The binder covered a largely helical face of the target, a YbjN domain-containing protein from Sphingomonas. This surface mixed exposed hydrophobic side chains with acidic ones and was bordered by loops, one of them positively charged.

Target sequence: MAISALALSGALAVATPALAKGEAQDRVIDISDIKTVAGVMMQAGYKADIKKSESGQEYIASGVNGSEFTVRFYGCKNNTGCDSLEFFSWYKKQPHFSPALANEWNRDKRFLKVAIDADGDLVEYIYLSAIGKTTYANFIDYIEWYAQMDVSLGKFLNEKAEPAKETAKDAAK

Starting binder, a 66-residue minibinder: MSLPEEFLASMTPEQRERLDAIEVDDEDGFPELRALIQEVMGGRADDAEKRAVRSRVFRALAEASS

The two are predicted to dock like this:
């Protein structure tokens, strides 16, 4: 496996910033507050568009490197004071989606979990309590884990689709 | 998506071997990528820039292994 032929579209510049950037990492943020979370995400370089569901509950639409996800909030009072939040996206059902496939992923992965929902769609999530104090670094680290494992999940699902198709064709004997 | 020549040129041969060895399918590949990017970029880049580079590198590794 080689990656040396791949290029980033921008030059990597060596900046000479003060080391004060590391000090912001330990600041406490209120992740129970949707507007605070959106602001923090934008500060970290993620999209964070606050939207409303049909019920009026706010959520955040986000994405990184062409992959979209949402931040969903639960146990809120008037869209704040939420008890928990969830990084979430999903795949529309495919013939190879099954509880067994979901378990194949879940048994070996710690940070991103999947399930087959009632419609047969595959959902992916990281779920966090918003109770108590949270540091900026800890919260952003969960987003980075989500984004990275989302890439790995896409690869995993694509690889599982190809063998299933090939096997089905061969079985028509 | 590709890495800039300057970024790749700043890596030692040993660092390039470590980059090529990262397994996208292995959850522990992410901590290895973090360590590698910290070595190459050091404290010279801020945290947001390092996260952006990690994200682009990881996606490129996943695409190359597909």
């Amino acid at each position: 496996m080689a990656i040396s032929a791949l290029a980033l579209s921008g030059a990597l510049a060596v900046a000479t910033p003060a080391l004060a950037k590391g000090e912001a990492q330990d600041r406490v943020i209120d992740i129970s507050d949707i507007k605070t979370v959106a602001g923090v995400m934008m500060q970290a370089g993620y999209k964070a568009d606050i939207k409303k569901s049909e019920s009026g509950q706010e959520y955040i639409a986000s994405g990184v490197n062409g992959s979209e996800f949402t931040v969903r909030f639960y146990g809120c009072k008037n869209n704040t004071g939420c008890d928990s939040l969830e990084f979430f996206s999903w795949y529309k059902k495919q013939p190879h989606f099954s509880p067994a496939l979901a378990n194949e992923w879940n048994r070996d992965k710690r940070f991103l979990k999947v399930a087959i929902d009632a419609d047969g769609d595959l959902v992916e999530y990281i779920y966090l309590s918003a109770i108590g104090k949270t540091t900026y670094a800890n919260f952003i680290d969960y987003i980075e884990w989500y984004a990275q494992m989302d890439v790995s999940l896409g690869k995993f699902l694509n690889e599982k689709a190809e063998p299933a198709k090939e096997t089905a064709k061969d079985a028509a004997k | 998506m590709s890495l800039p020549e300057e970024f790749l040129a700043s890596m030692t041969p040993e660092q390039r071997e470590r980059l090529d060895a990262i397994e996208v399918d292995d959850e522990d590949g992410f901590p290895e990528l973090r360590a590698l990017i910290q070595e190459v970029m050091g404290g010279r880049a801020d945290d947001a820039e390092k996260r952006a580079v990690r994200s682009r590198v990881f996606r490129a590794l996943a695409e190359a292994s597909s």

All structures and binding outcomes described here came from computation, and none was measured.

At the start, the binder's third helix and the loop before it lay against the target's Lys109, Arg110, Trp145 and Lys155, while its fourth helix ran past the target's Ala44, Asn65, Glu144 and Gln148. Each round altered the reference, meaning the best design up to then, and was compared with it. Substituted residues always belong to the binder, and the partners they touch belong to the target.

Round 1 put alanine in place of Leu3, tyrosine in place of Glu49 and glutamine in place of Arg56. Only Arg56 had reached the target, grazing Asn65. The predicted effect was neutral, and the starting design remained the reference. Although the pose shifted, Gln56 still only grazed Asn65 and the others made no lasting contact, which probably explains the indifference.

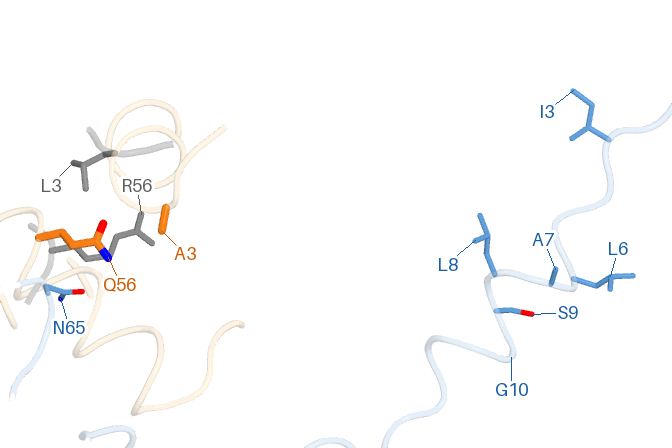
Gln56 and Ala3 are shown with target residues including Leu6, Leu8 and Asn65, with old side chains gray, new ones orange and the target's residues blue. Throughout, dashed lines are the polar contacts of just the one model drawn; only those that persist from model to model count as bonds in the text.

Round 2 introduced glycine in place of Asp47, tyrosine in place of Arg54 and tryptophan in place of Phe58. Asp47 had hydrogen-bonded to Gln25, Arg54 had formed a salt bridge with Glu144, and Phe58 had rested on Gln148 and Val151. The predicted effect was positive, and this became the reference.

In a shifted pose, Trp58 kept the old packing, added Met149, and hydrogen-bonded to Ser152 and the Gln148 backbone. Tyr54 lay against Glu144 and Gln148, hydrogen-bonding to the former, and the Gly47 backbone bonded to the target's Glu23. The binder's Arg51 gained a salt bridge to Glu144 and packing on Ala44 and Tyr46, while its Ser55 lost a bond to Asn65. Larger aromatic rings with hydrogen-bond donors plausibly suited this partly polar surface, though no substitution was tested alone.

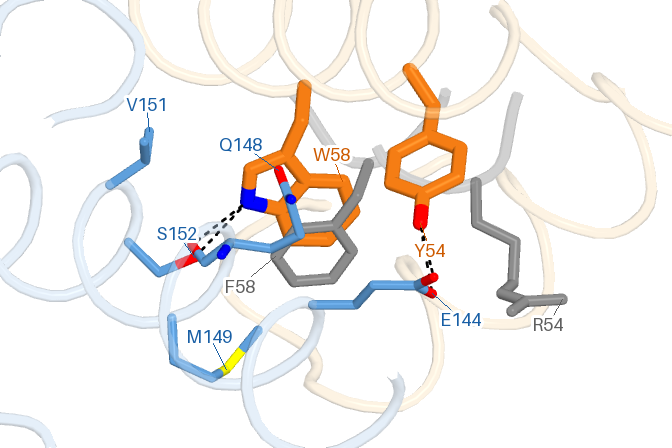
Trp58 and Tyr54 are shown with the target's Glu144, Gln148, Met149, Val151 and Ser152.

Round 3 tried proline in place of Glu6, asparagine in place of Asp25 and aspartate in place of Glu39. Of these, only Asp25 had engaged the target, bonding through its backbone to Lys109 and pairing with Lys155, near the like-charged Glu159. The predicted effect was negative. Asn25 merely brushed Lys109, so the lost salt bridge was a likely cause, although proline may also have disturbed the first helix.

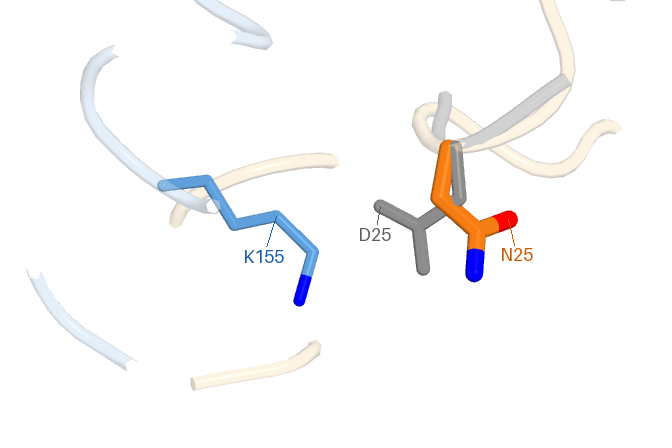
Asn25 is shown with the target's Lys155.

Round 4 combined aspartate in place of the binder's Glu23, valine in place of Ala48, alanine in place of Ser55 and glutamine in place of Arg56. Position 23 had no stable partner, Ala48 skimmed Gln43, Ala44 and Gly45, Ser55 now hydrogen-bonded to Gln148, and Arg56 grazed Asn65. Together they had a positive predicted effect and were carried forward. Val48 packed on Ala44 and Gly45, and the Ala55 backbone bonded to Asn65, though Tyr54 lost its packing on Gln148. Valine may have filled a gap that alanine left open, but the credit could not be divided.

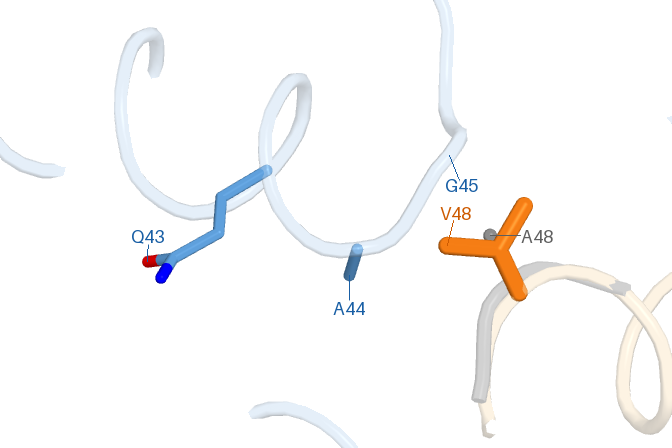
Val48 is shown with the target's Gln43, Ala44 and Gly45.

Round 5 placed asparagine at Asp25, tyrosine at Glu27 and glutamate at Asp28. Asp25 had paired with Lys155 and the other two with Arg110. Glu27 also bonded to the backbone of Arg110 and Phe111 and packed against that loop and Trp145. The predicted effect was strongly negative, with no reliable pose. Removing two negative charges from beside the target's basic residues probably undid this anchor.

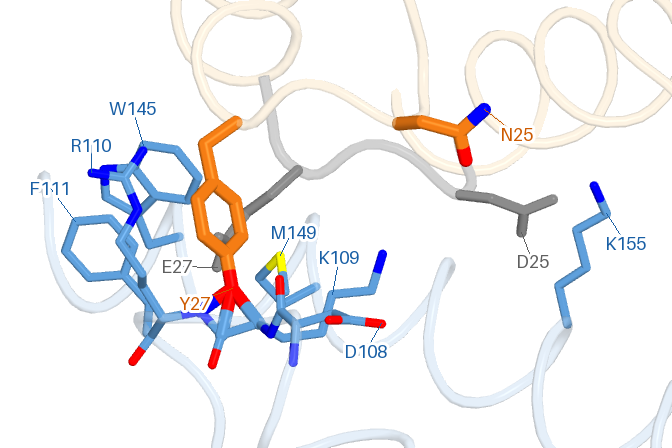
Tyr27 and Asn25 are shown with the target's Lys109, Arg110, Phe111, Trp145 and Lys155.

In round 6, glutamine replaced Asp25, tyrosine Phe30, isoleucine Pro31 and histidine Trp58. Asp25 had held Lys155, Phe30 and Pro31 had covered Trp145, and Trp58 had spanned Gln148, Met149, Val151 and Ser152. A large negative effect was predicted. The binder could not be placed with confidence, perhaps because a salt bridge and the central packing were disturbed together.

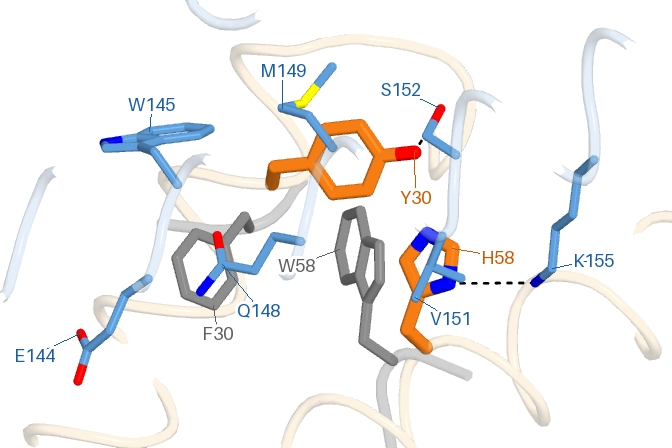
Tyr30 and His58 are shown with the target's Glu144, Trp145, Gln148, Met149 and Ser152.

Round 7 used asparagine in place of Asp25, glutamate in place of Gln56 and leucine in place of both Phe30 and Trp58. Asp25 had paired with Lys155, Gln56 had grazed Asn65, and the two rings had flanked Gln148. The predicted effect was sharply negative, and the pose was uncertain. Leucine offers neither a broad flat face nor a side-chain hydrogen bond, which may have compounded the lost charge at 25.

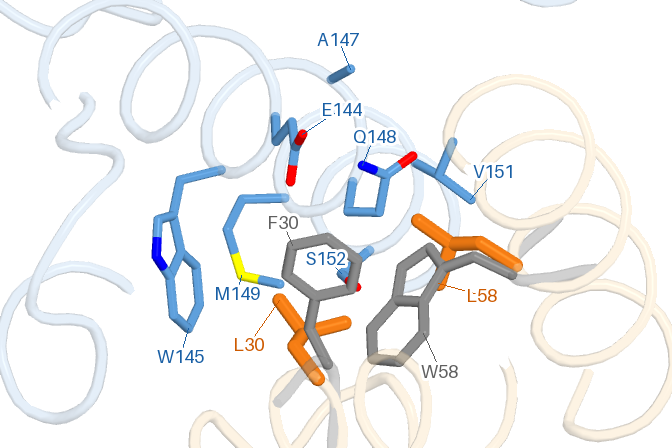
Leu58 and Leu30, laid onto the earlier design's pose, are shown with the target's Trp145, Gln148, Met149 and Val151.

Round 8 brought threonine in place of Pro4, phenylalanine in place of Leu33 and lysine in place of Arg34. Only Arg34 had touched the target, forming salt bridges with Asp141 and Glu144. In the prediction, the effect was strongly negative. Lys34 kept those bridges, but Ala55 lost its bond to Asn65 and Trp58 its packing on Met149. These modest changes did not explain so large a drop.

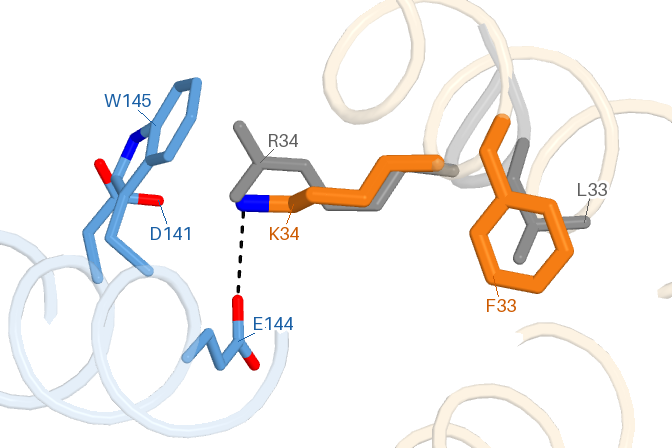
Lys34 and Phe33 are shown with the target's Asp141, Glu144 and Trp145.

Round 9 set leucine in place of Arg51, phenylalanine in place of Trp58 and valine in place of Ala62. Arg51 had paired with Glu144, bonded to the Ala44 backbone and packed on Tyr46 and Ile140. Trp58 had bonded to Gln148 and Ser152, and Ala62 had skimmed Val151 and Lys155. The predicted effect was heavily negative, leaving no dependable pose. Neither leucine nor phenylalanine could supply the polar bonds of the side chain it replaced, a plausible cause.

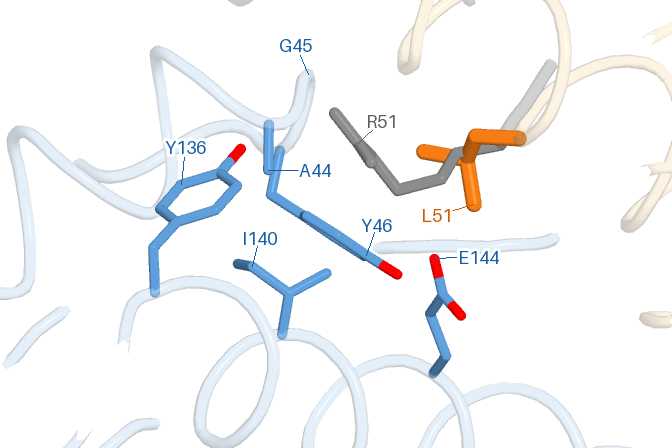
Leu51 is shown with the target's Ala44, Tyr46, Ile140 and Glu144.

Round 10 exchanged Glu27 for arginine, Gly47 for tryptophan and Arg51 for valine. Glu27 had gripped the Arg110 loop and Arg51 had linked Ala44 to Glu144, while Gly47 by then had no lasting partner. A large negative effect was computed, without a trustworthy pose. Arg27 would presumably repel Lys109 and Arg110, and Val51 could not form a salt bridge.

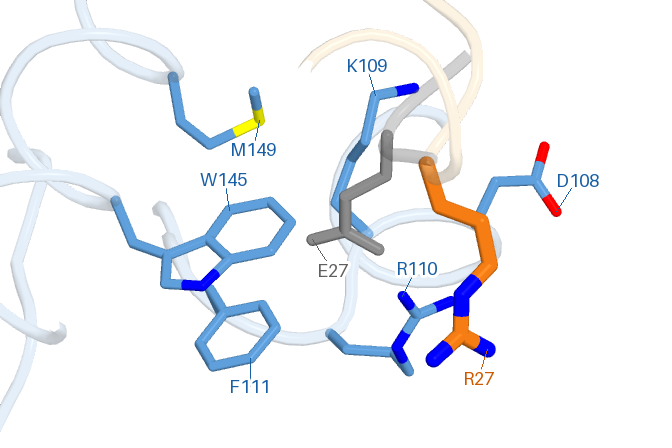
Arg27, laid onto the earlier design's pose, is shown with the target's Lys109, Arg110, Phe111 and Trp145.

Round 11 put phenylalanine in place of Pro31, tyrosine in place of Val48, lysine in place of Tyr54 and aspartate in place of Ala62. The old residues had rested on Trp145, on Ala44 and Gly45, on Glu144, and lightly on Val151 and Lys155, respectively. The predicted effect was strongly negative. No convincing pose emerged, and crowding by the new rings was one possible reason.

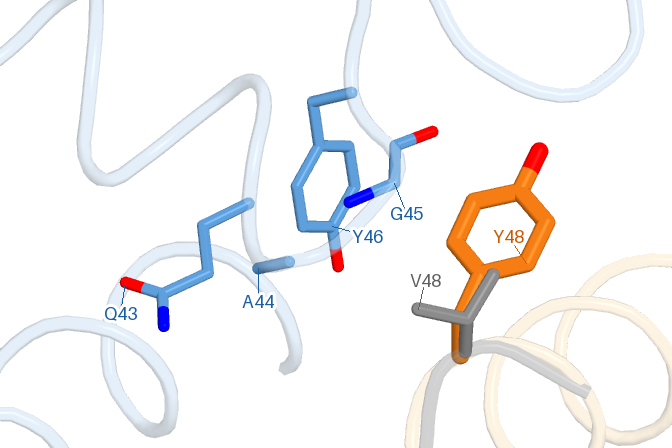
Tyr48, laid onto the earlier design's pose, is shown with the target's Gln43, Ala44, Gly45 and Tyr46.

Round 12 tested alanine in place of both Arg44 and Ser65, tyrosine in place of Ala45 and methionine in place of Trp58. The binder's 44 and 45 had no steady partners, Ser65 brushed Lys155 and Glu159, and Trp58 covered the patch around Met149. The predicted effect was very negative, and the placement was unreliable. Suspicion fell on losing tryptophan, the only substantial contact altered.

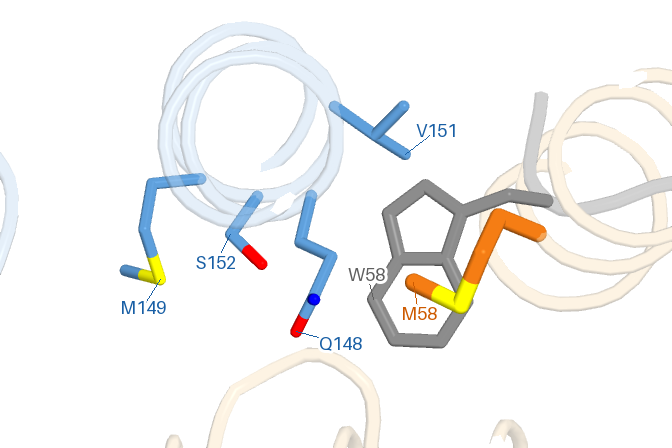
Met58 is shown with the target's Gln148, Met149, Val151 and Ser152.

Round 13 introduced valine in place of Ile37, leucine in place of Met41 and glutamine in place of Glu49, none of which had steadily touched the target. The predicted effect was positive, making this the new reference. The new side chains also stayed clear, so contacts did not explain the gain. Better packing within the binder was a possibility.

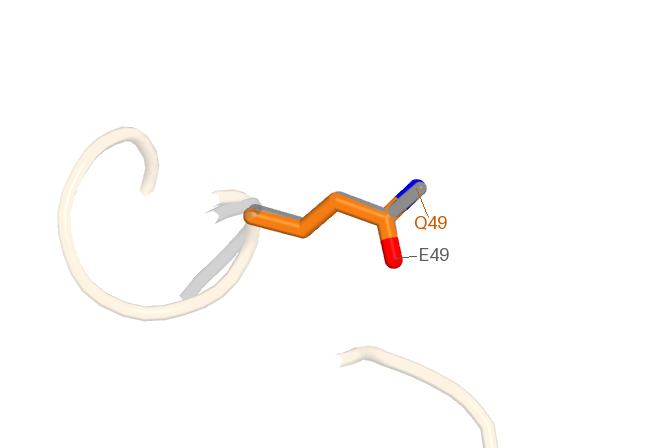
Gln49 is shown, with no target residue near enough to draw.

Round 14 tried phenylalanine in place of Pro31, histidine in place of Asp46 and leucine in place of Ala62. Pro31 had sat on Trp145, Asp46 had no partner, and Ala62 had skimmed Val151 and Lys155. The effect was predicted to be strongly negative. Phe31 added Phe111, and Leu62 packed on Val151, Ser152 and Lys155, but the pose shifted and the binder's Val24 lost its hold on Ser152 and Lys155. The extra bulk may have displaced that loop, so new contacts came at the expense of existing ones.

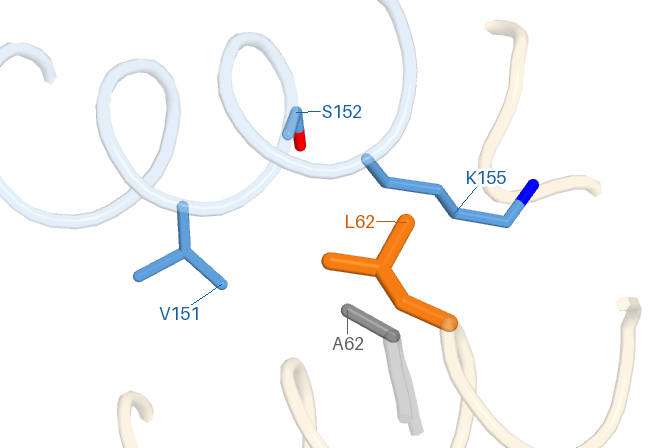
Leu62 is shown with the target's Val151, Ser152 and Lys155.

In round 15, valine replaced Glu27, phenylalanine Pro31, arginine Val48 and glutamate Ser65. Glu27 had held the Arg110 loop, Pro31 Trp145, and Val48 Ala44 and Gly45, while Ser65 brushed Lys155 and Glu159. The predicted effect was sharply negative, with no settled pose. Valine could not reproduce glutamate's charge or hydrogen bonds, which likely contributed.

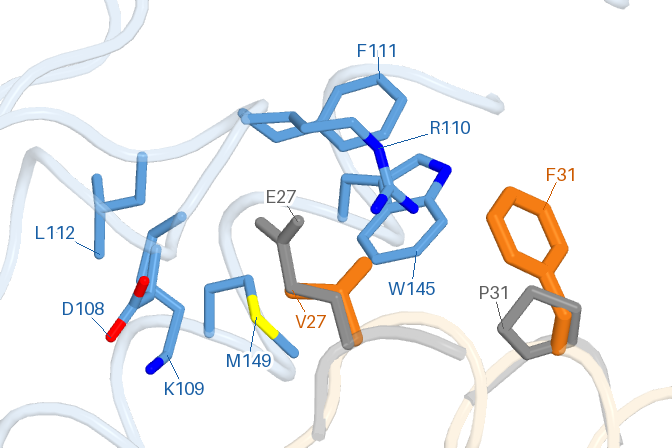
Val27 and Phe31, laid onto the earlier design's pose, are shown with the target's Lys109, Arg110, Phe111 and Trp145.

Round 16 combined serine in place of Asp46, methionine in place of Arg51, isoleucine in place of Gln56 and phenylalanine in place of Trp58. Asp46 had been free, and Gln56 had grazed Asn65. Arg51 had paired with the target's Glu23 and Glu144, and Trp58 had bonded to Gln148 and Ser152. A large negative effect was predicted. In a shifted pose, Met51 packed on Glu144, Ala147 and Gln148 and Phe58 stayed on Gln148 and Val151, but their polar bonds were gone. The binder's Val24 and Val48 also lost contacts, suggesting that those bonds had helped set the orientation.

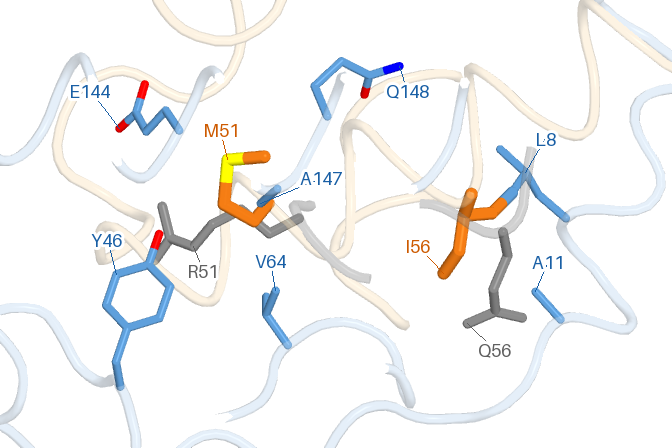
Met51 and Ile56 are shown with the target's Tyr46, Val64, Glu144, Ala147 and Gln148.

Round 17 used asparagine in place of both Asp28 and Ser65, and arginine in place of Gln56. Asp28 had formed a salt bridge with Arg110, while Gln56 grazed Asn65 and Ser65 brushed Lys155 and Glu159. The predicted effect was strongly negative. Asn28 only skimmed Arg110 and the other contacts stayed slight, pointing to the lost charge as the likeliest cause.

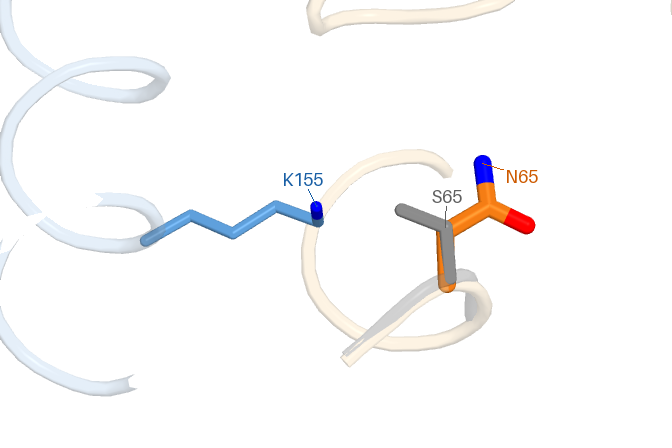
The binder's Asn65 is shown with the target's Lys155.

Round 18 placed threonine at Asp25, lysine at Glu27, leucine at Asp46 and asparagine at Ala55. Asp25 and Glu27 had paired with Lys155 and Arg110, Asp46 had been free, and the Ala55 backbone had bonded to Asn65. The computed effect was heavily negative, and no credible pose was found. Removing one charge and reversing another probably spoiled the match to the basic patch.

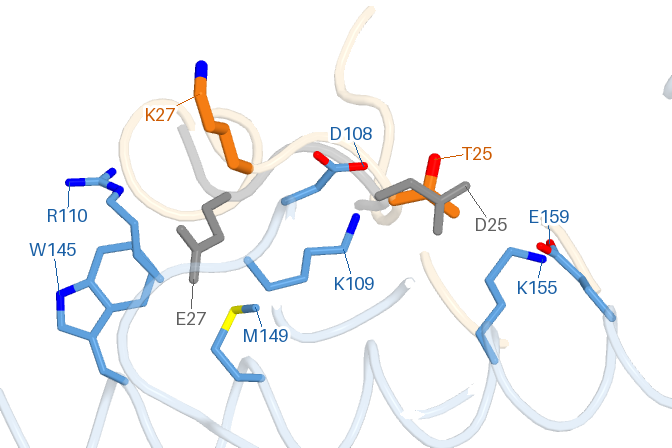
Lys27 and Thr25 are shown with the target's Lys109, Arg110, Trp145 and Lys155.

Round 19 put glutamine in place of Asp25, histidine in place of Val48 and glutamate in place of Ala62. Asp25 had paired with Lys155, Val48 had packed on Ala44 and Gly45, and Ala62 had skimmed Val151 and Lys155. The predicted effect was strongly negative, with the pose in doubt. The lost salt bridge and larger side chains at 48 and 62 could each have contributed.

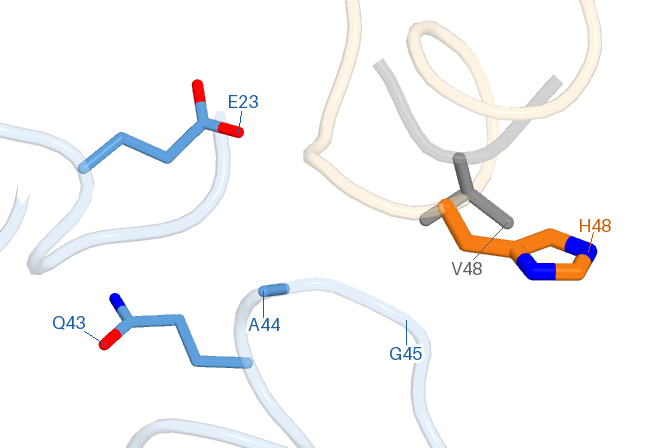
His48 is shown with the target's Glu23, Gln43, Ala44 and Gly45.

The best design overall was the reference from round 13, carrying the substitutions of rounds 2, 4 and 13. It was predicted to bind far better than the start, with a confidently modelled interface.

Final sequence: MSLPEEFLASMTPEQRERLDAIDVDDEDGFPELRALVQEVLGGRADGVQKRAVYAQVWRALAEASS

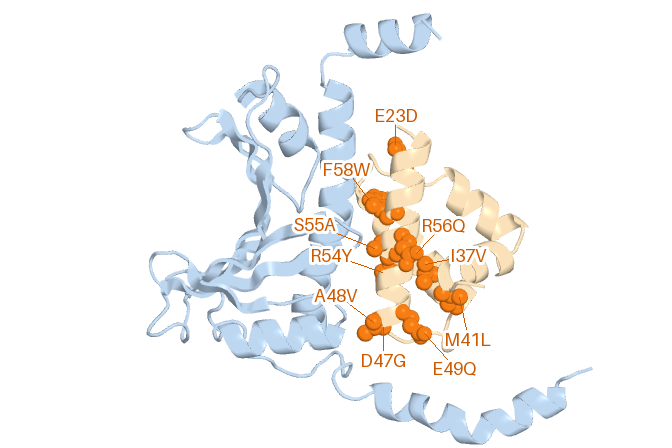
The final complex is shown with the target pale blue, the binder pale orange and side chains that differ from the start as orange spheres.

Because substitutions always came in groups, preferences at single positions remained inferences. The predictions favored acidic side chains at binder positions 25, 27 and 28, facing the target's Lys109, Arg110 and Lys155. They favored arginine at 34 and 51 against the target's Asp141, Glu144 and Glu23. At the center, they favored Phe30 and Pro31 over the target's Trp145, Tyr54 on its Glu144, and Trp58 combining broad packing with hydrogen bonds to its Gln148 and Ser152. At the edges, the best design used Val24 against the target's Ser152 and Lys155, Val48 against its Ala44 and Gly45, and Ala55 and Arg59 to bond to its Asn65.

The changes to avoid, by these predictions, were neutralizing or reversing the binder's three acidic anchors, putting a purely hydrophobic residue at 51, shrinking Trp58, and adding bulk at 31 or 62 or beyond valine at 48.